Designing a minibinder for a DUF386 domain-containing protein

The target is a DUF386 domain-containing protein from Planctomycetia, or possibly one domain of it. Its binding site combines strands rich in small and nonpolar residues with loops bearing both hydrophobic and polar side chains.

Target sequence: MIVDRLCNAARYYSLEPLVQLGFEFLGRPDLASLEDGVHEIQGRDVFAIIARGAGVGREAAMLEAHHKYLDIQYVIAGTDTMGWLERELVQRRKDPYDVDQDLEFFYDRPQSWVVVPRGSFAIFMPQDIHAPLATTSVVHKAVVKVKLQSPFVAAG

Starting binder, 66 residues: SREEMLQKLPQLLHDMYRILFYQGKQDKKKLEKLYKEAKKIYDGADLPEENKELLSNFEEIIKGIK

The binder faces this site with helices 1 and 3. All structures and binding effects described here are computed, and none is measured. Each variant is built on the best design so far and compared with it, and its changes, always in the binder, carry forward only where stated.

1. I61H puts histidine in place of a helix 3 isoleucine that rests on target Gly53, Ala54 and Val138. Does it strengthen the binder's hold? Prediction: No, binding gets far weaker. No reliable bound arrangement emerges, possibly because a polar ring suits this nonpolar patch poorly.

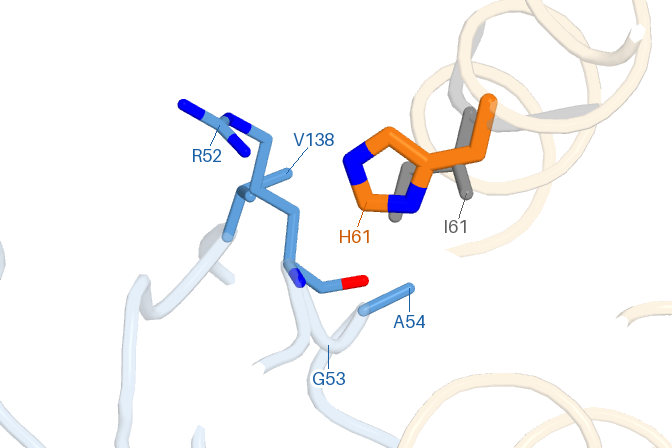
I61H overlaid on the earlier pose near target Gly53, Ala54 and Val138, with the old side chain gray, the new one orange and target residues blue. The close-ups each come from a single predicted structure, whose polar contacts are dashed; the discussion ignores those that don't recur across predictions.

2. E50N/N57L alters helix 3, where Glu50 touches target Thr136, and Asn57 hydrogen-bonds to that threonine's backbone and touches target Val138. Is this variant predicted to bind more strongly? Prediction: No, it appears to bind far more weakly. Its placement is uncertain. Leucine's side chain cannot make the hydrogen bond, though either change could be responsible.

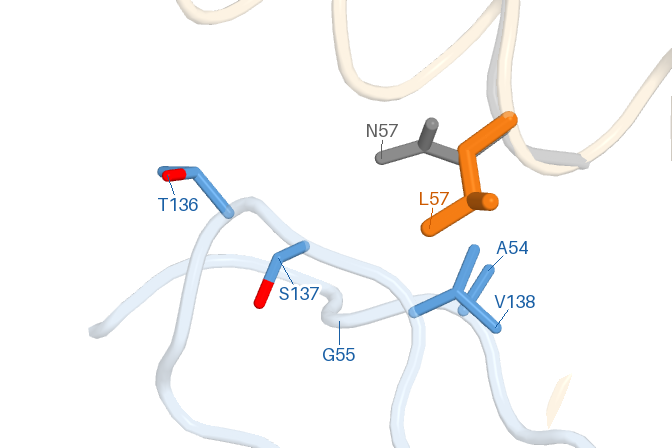
N57L overlaid on the earlier pose beside target Thr136 and Val138.

3. P10D/I61F replaces the helix 1 proline lying against target Ala60 and the isoleucine over target Gly53, Ala54 and Val138. Which word fits its binding, stronger or weaker? Prediction: Weaker. The new contacts are unresolved, but a charge beside alanine or a bulky ring against the strand could each be unfavorable.

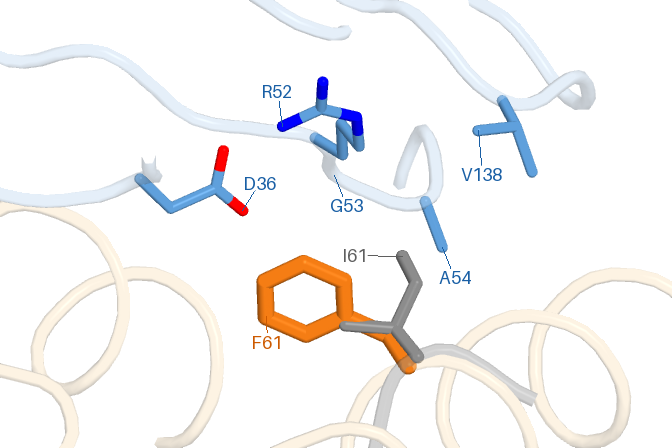
I61F with target Arg52, Gly53, Ala54 and Val138.

4. L13E swaps a helix 1 leucine, in contact with target Val56 and Ala60, for glutamate. Does the variant gain or lose affinity? Prediction: It loses a great deal. The binder finds no dependable position, probably because burying a carboxylate against two nonpolar side chains is costly.

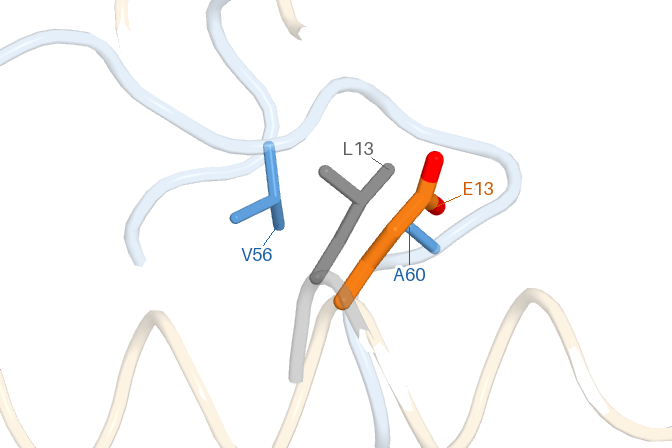
L13E beside target Val56 and Ala60.

5. H14W enlarges a helix 1 residue that leans on target Met62 and Phe105. True or false: this makes a weaker binder? Prediction: True, it becomes weaker. Tryptophan may be too large for this space, although no trustworthy structure is available to show it.

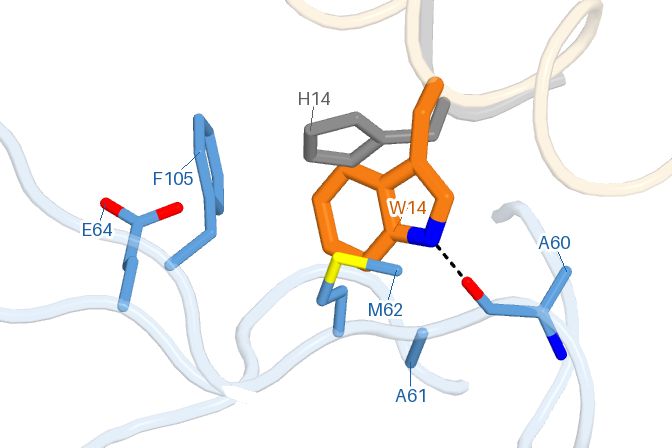
H14W near target Met62, Glu64 and Phe105.

6. E53D shortens a helix 3 glutamate that only grazes target Thr136. Does it tighten the binder's grip? Prediction: No, binding stays roughly where it was. Aspartate keeps both the charge and the marginal contact, which likely explains why so little happens.

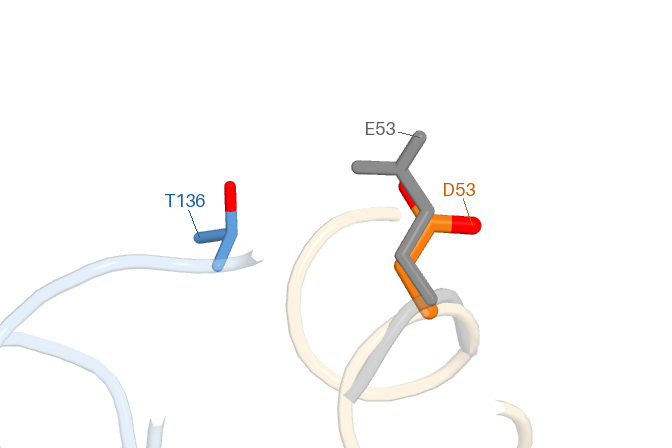
E53D next to target Thr136.

7. Q26K places lysine in a binder loop, where glutamine just brushes target Asp36. Is stronger binding expected? Prediction: No, it appears comparable. The lysine lies against target Asp36, forms a salt bridge with it and hydrogen-bonds to the backbone of target Arg52. These polar contacts may only repay the cost of displacing water.

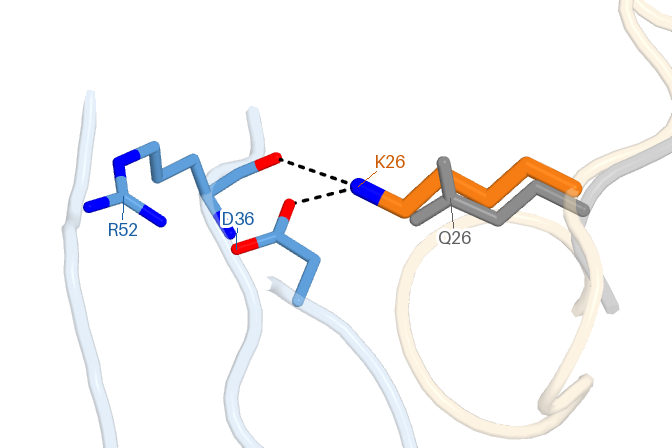
Q26K with target Asp36 and Arg52.

8. H14M/N57F replaces the histidine against target Met62 and Phe105 and the asparagine bonded to the backbone of target Thr136. Is binding stronger or weaker? Prediction: Much weaker. No clear binding mode remains. Phenylalanine adds bulk and gives up the hydrogen bond, but methionine may share the blame.

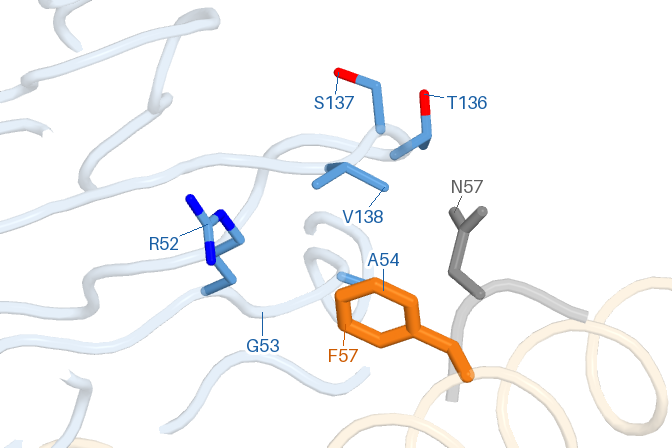
N57F near target Thr136, Ser137 and Val138.

9. E50L/E53W makes two helix 3 glutamates hydrophobic, the first touching target Thr136 and the second scarcely reaching it. Is affinity gained or lost? Prediction: It is lost, by a wide margin. The contacts cannot be assigned, though this edge of the interface may prefer some polar character.

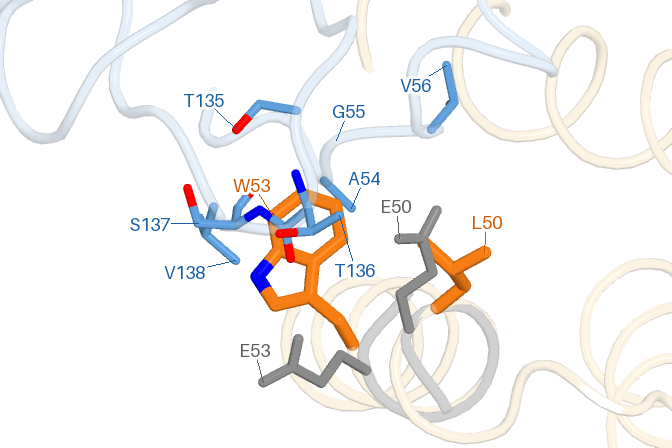
E50L/E53W overlaid on the earlier pose around target Val56 and Thr136.

10. F21Y/N57Y introduces two tyrosines. On helix 1, Phe21 nestles among target Ala51, Gly53, Leu133 and Lys141, while binder Asn57 bonds to the backbone of target Thr136. True or false: the pair weakens binding? Prediction: True, it becomes far weaker. The complex is poorly defined. A buried hydroxyl at position 21 and crowding at 57 are both plausible causes.

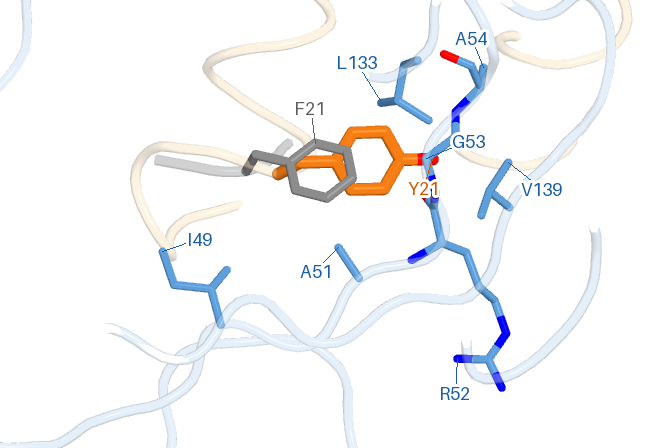
F21Y overlaid on the earlier pose among target Ala51, Gly53 and Leu133.

11. L13K/R18M changes helix 1. The leucine touches target Val56 and Ala60, and the arginine meets target Asp98 through a salt bridge, Gln101 through a hydrogen bond and Phe105 through packing. Does the pair strengthen the binder's hold? Prediction: No, binding gets much weaker. No convincing fit emerges, perhaps because charge enters a nonpolar patch while arginine's polar links disappear.

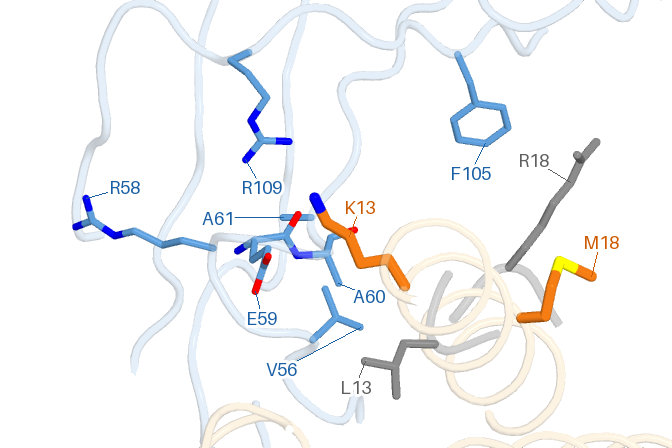
L13K/R18M overlaid on the earlier pose near target Val56, Ala60 and Phe105.

12. E53F/L54S alters neighbors on helix 3, where the glutamate skims target Thr136 and the leucine covers target Val56 and Thr136. Is this variant predicted to bind more strongly? Prediction: No, it appears far weaker. Its geometry is unreliable. Serine probably leaves hydrophobic surface uncovered, although phenylalanine's effect cannot be separated out.

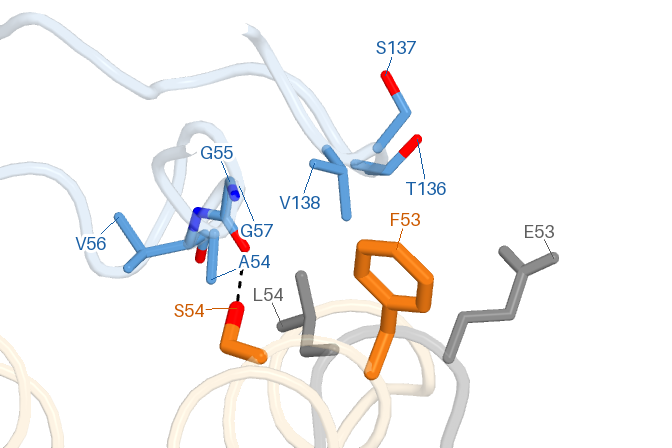
E53F/L54S with target Val56 and Thr136.

13. N51Y/I61V replaces a helix 3 asparagine with no lasting target contact and trims the isoleucine over target Gly53, Ala54 and Val138. Which describes its binding, stronger or weaker? Prediction: Far stronger, and both changes carry forward. Binder Tyr51 grazes target Glu59, Val61 meets target Arg52, Ala54 and Val138, and binder Phe21 now reaches target Val143. The smaller valine may let the binder settle closer, but neither change is tested alone.

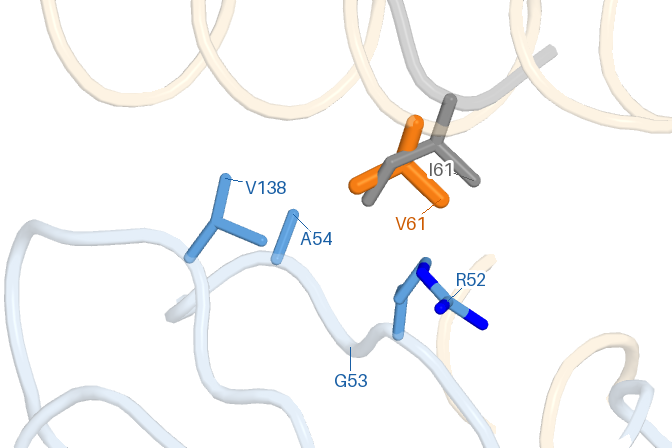
I61V beside target Arg52, Ala54 and Val138.

14. H14F/R18Y replaces the histidine on target Met62 and Phe105 and the arginine that bonds to target Gln101 and touches Phe105. Does it gain or lose affinity against the best design so far? Prediction: Neither; affinity is about conserved. Both new rings reproduce the old contacts, suggesting they are adequate substitutes, although binder Tyr17 loses target Pro132 and binder Phe21 loses target Val143.

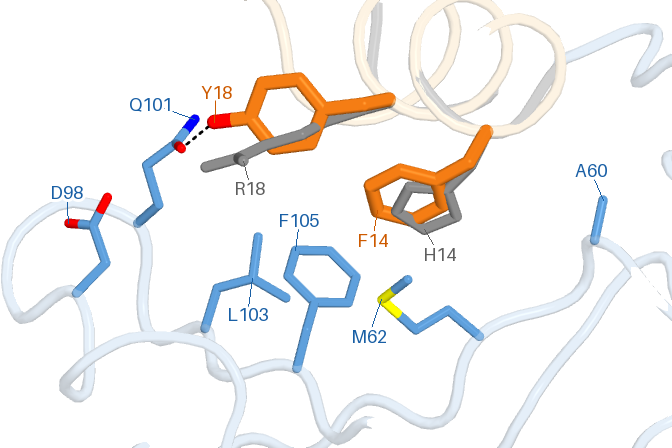
H14F/R18Y with target Met62, Gln101 and Phe105.

15. F58L removes a helix 3 ring that sits on target Ala54 and Val56. True or false: this weakens the binder? Prediction: True, and greatly. Leucine retains only target Ala54. Binder Arg18 also loses its bond to target Gln101, and binder Leu54 parts from target Gly57 and Thr136, so the ring may help seat both helices.

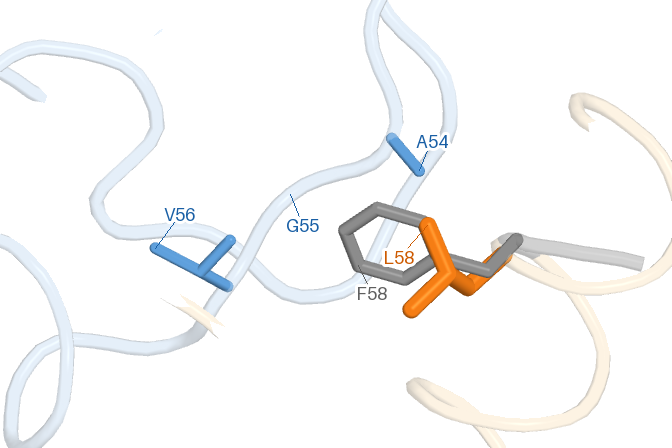
F58L near target Ala54, Gly55 and Val56.

16. F58W exchanges that same phenylalanine, over target Ala54 and Val56, for tryptophan. Does it strengthen the binder's hold? Prediction: Yes, it strengthens binding, and the change is kept. Tryptophan covers target Gly53 and Ala54 and hydrogen-bonds to the backbone of Gly55. Binder Tyr22 trades its contacts with target Glu64 for backbone bonds to target Gln101 and Asp102, while binder Phe21 exchanges target Val143 for Arg52. A broad ring with an NH donor likely suits the accessible backbone of this glycine-rich stretch.

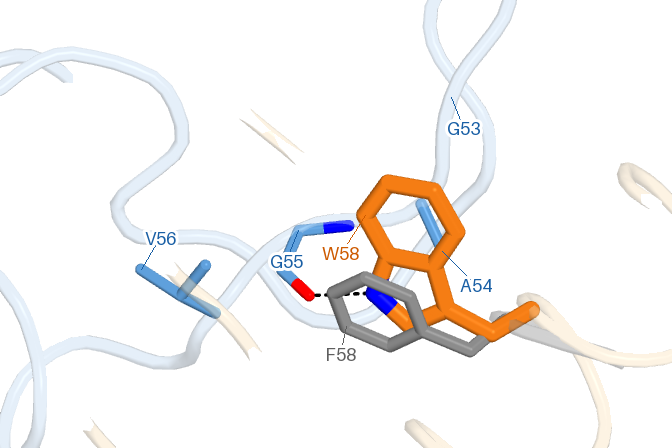
F58W with target Gly53, Ala54, Gly55 and Val56.

17. L13I/E50Y changes the leucine touching target Val56 and a glutamate that now only brushes target Gly57 and Glu59. Is stronger binding expected? Prediction: No, it appears to bind more weakly. Isoleucine keeps target Val56, which binder Tyr17 also reaches, and the new tyrosine rests on target Glu59. Binder Trp58 loses target Gly53, but the contacts do not clearly explain the decline.

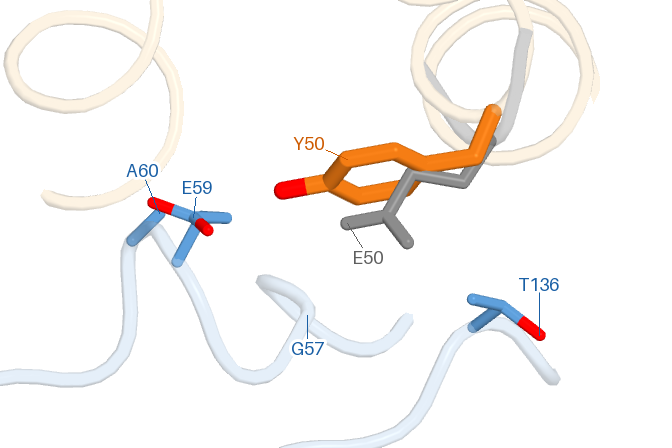
E50Y beside target Gly57 and Glu59.

18. R18Y/L54I replaces the arginine engaging target Gln101 and Phe105 and the leucine against target Gly55, Val56 and Thr136. Is binding stronger or weaker? Prediction: Stronger, and both changes are kept. Tyrosine preserves arginine's contacts and adds target Leu103, while isoleucine holds target Val56 and Thr136. Binder Leu13, Glu53 and Trp58 pick up target Ala60, Thr136 and Val56, respectively, as binder Phe21, Trp58 and Val61 release target Arg52, Gly53 and Val138. The pair may improve the overall fit. R18Y brings no gain alongside H14F, but that does not isolate the effect of L54I.

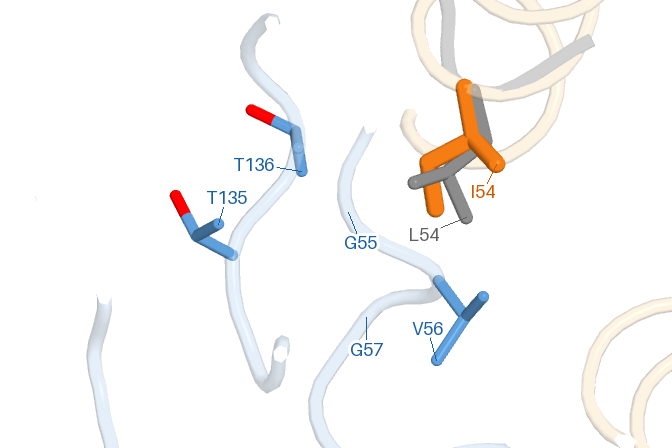
L54I near target Gly55, Val56 and Thr136.

19. I54L/N57Q returns the isoleucine on target Val56 and Thr136 to leucine and lengthens the asparagine that bonds to target Thr136 and touches Val138. Does the variant gain or lose affinity? Prediction: It loses affinity sharply. Both positions keep their contacts and glutamine adds target Ser137, but binder Glu53 loses its packing and hydrogen bond with target Thr136. The longer amide or the altered branching may nudge helix 3 out of place.

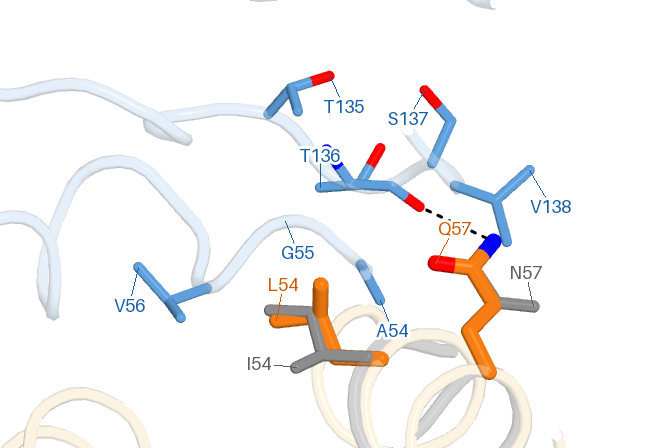
I54L/N57Q with target Val56, Thr136, Ser137 and Val138.

The best design overall is variant 18, which carries R18Y/N51Y/L54I/F58W/I61V and is predicted to bind far more strongly than the start.

Final sequence: SREEMLQKLPQLLHDMYYILFYQGKQDKKKLEKLYKEAKKIYDGADLPEEYKEILSNWEEVIKGIK

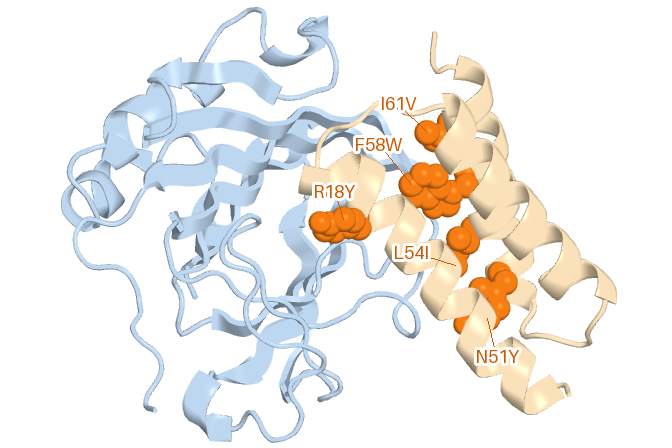
The final complex, with the target pale blue, the binder pale orange and side chains that differ from the start as orange spheres.

On binder helix 1, the predictions favor nonpolar Leu13 against target Val56 and Ala60, and Phe21 among target Ala51, Gly53, Leu133 and Lys141. Binder Tyr17, Tyr18 and Tyr22 combine packing with hydrogen bonds to target Glu64, Gln101 and Asp102, although arginine also serves at 18. A modest ring at binder position 14 suits target Met62 and Phe105.

On helix 3, they favor a branched hydrophobic residue at 54, Asn57 bonded to the backbone of target Thr136, a large aromatic at 58, preferably tryptophan, and compact valine at 61, whose benefit is seen only together with N51Y.

The predictions argue against charge at binder position 13, tryptophan at 14, leucine at 58 and histidine at 61. Every variant replacing binder Glu50 or Asn57 also fares worse, though always with a second change. An added salt bridge to target Asp36 brings no clear predicted gain, so close fit over the target's small residues and backbone appears to be the better priority.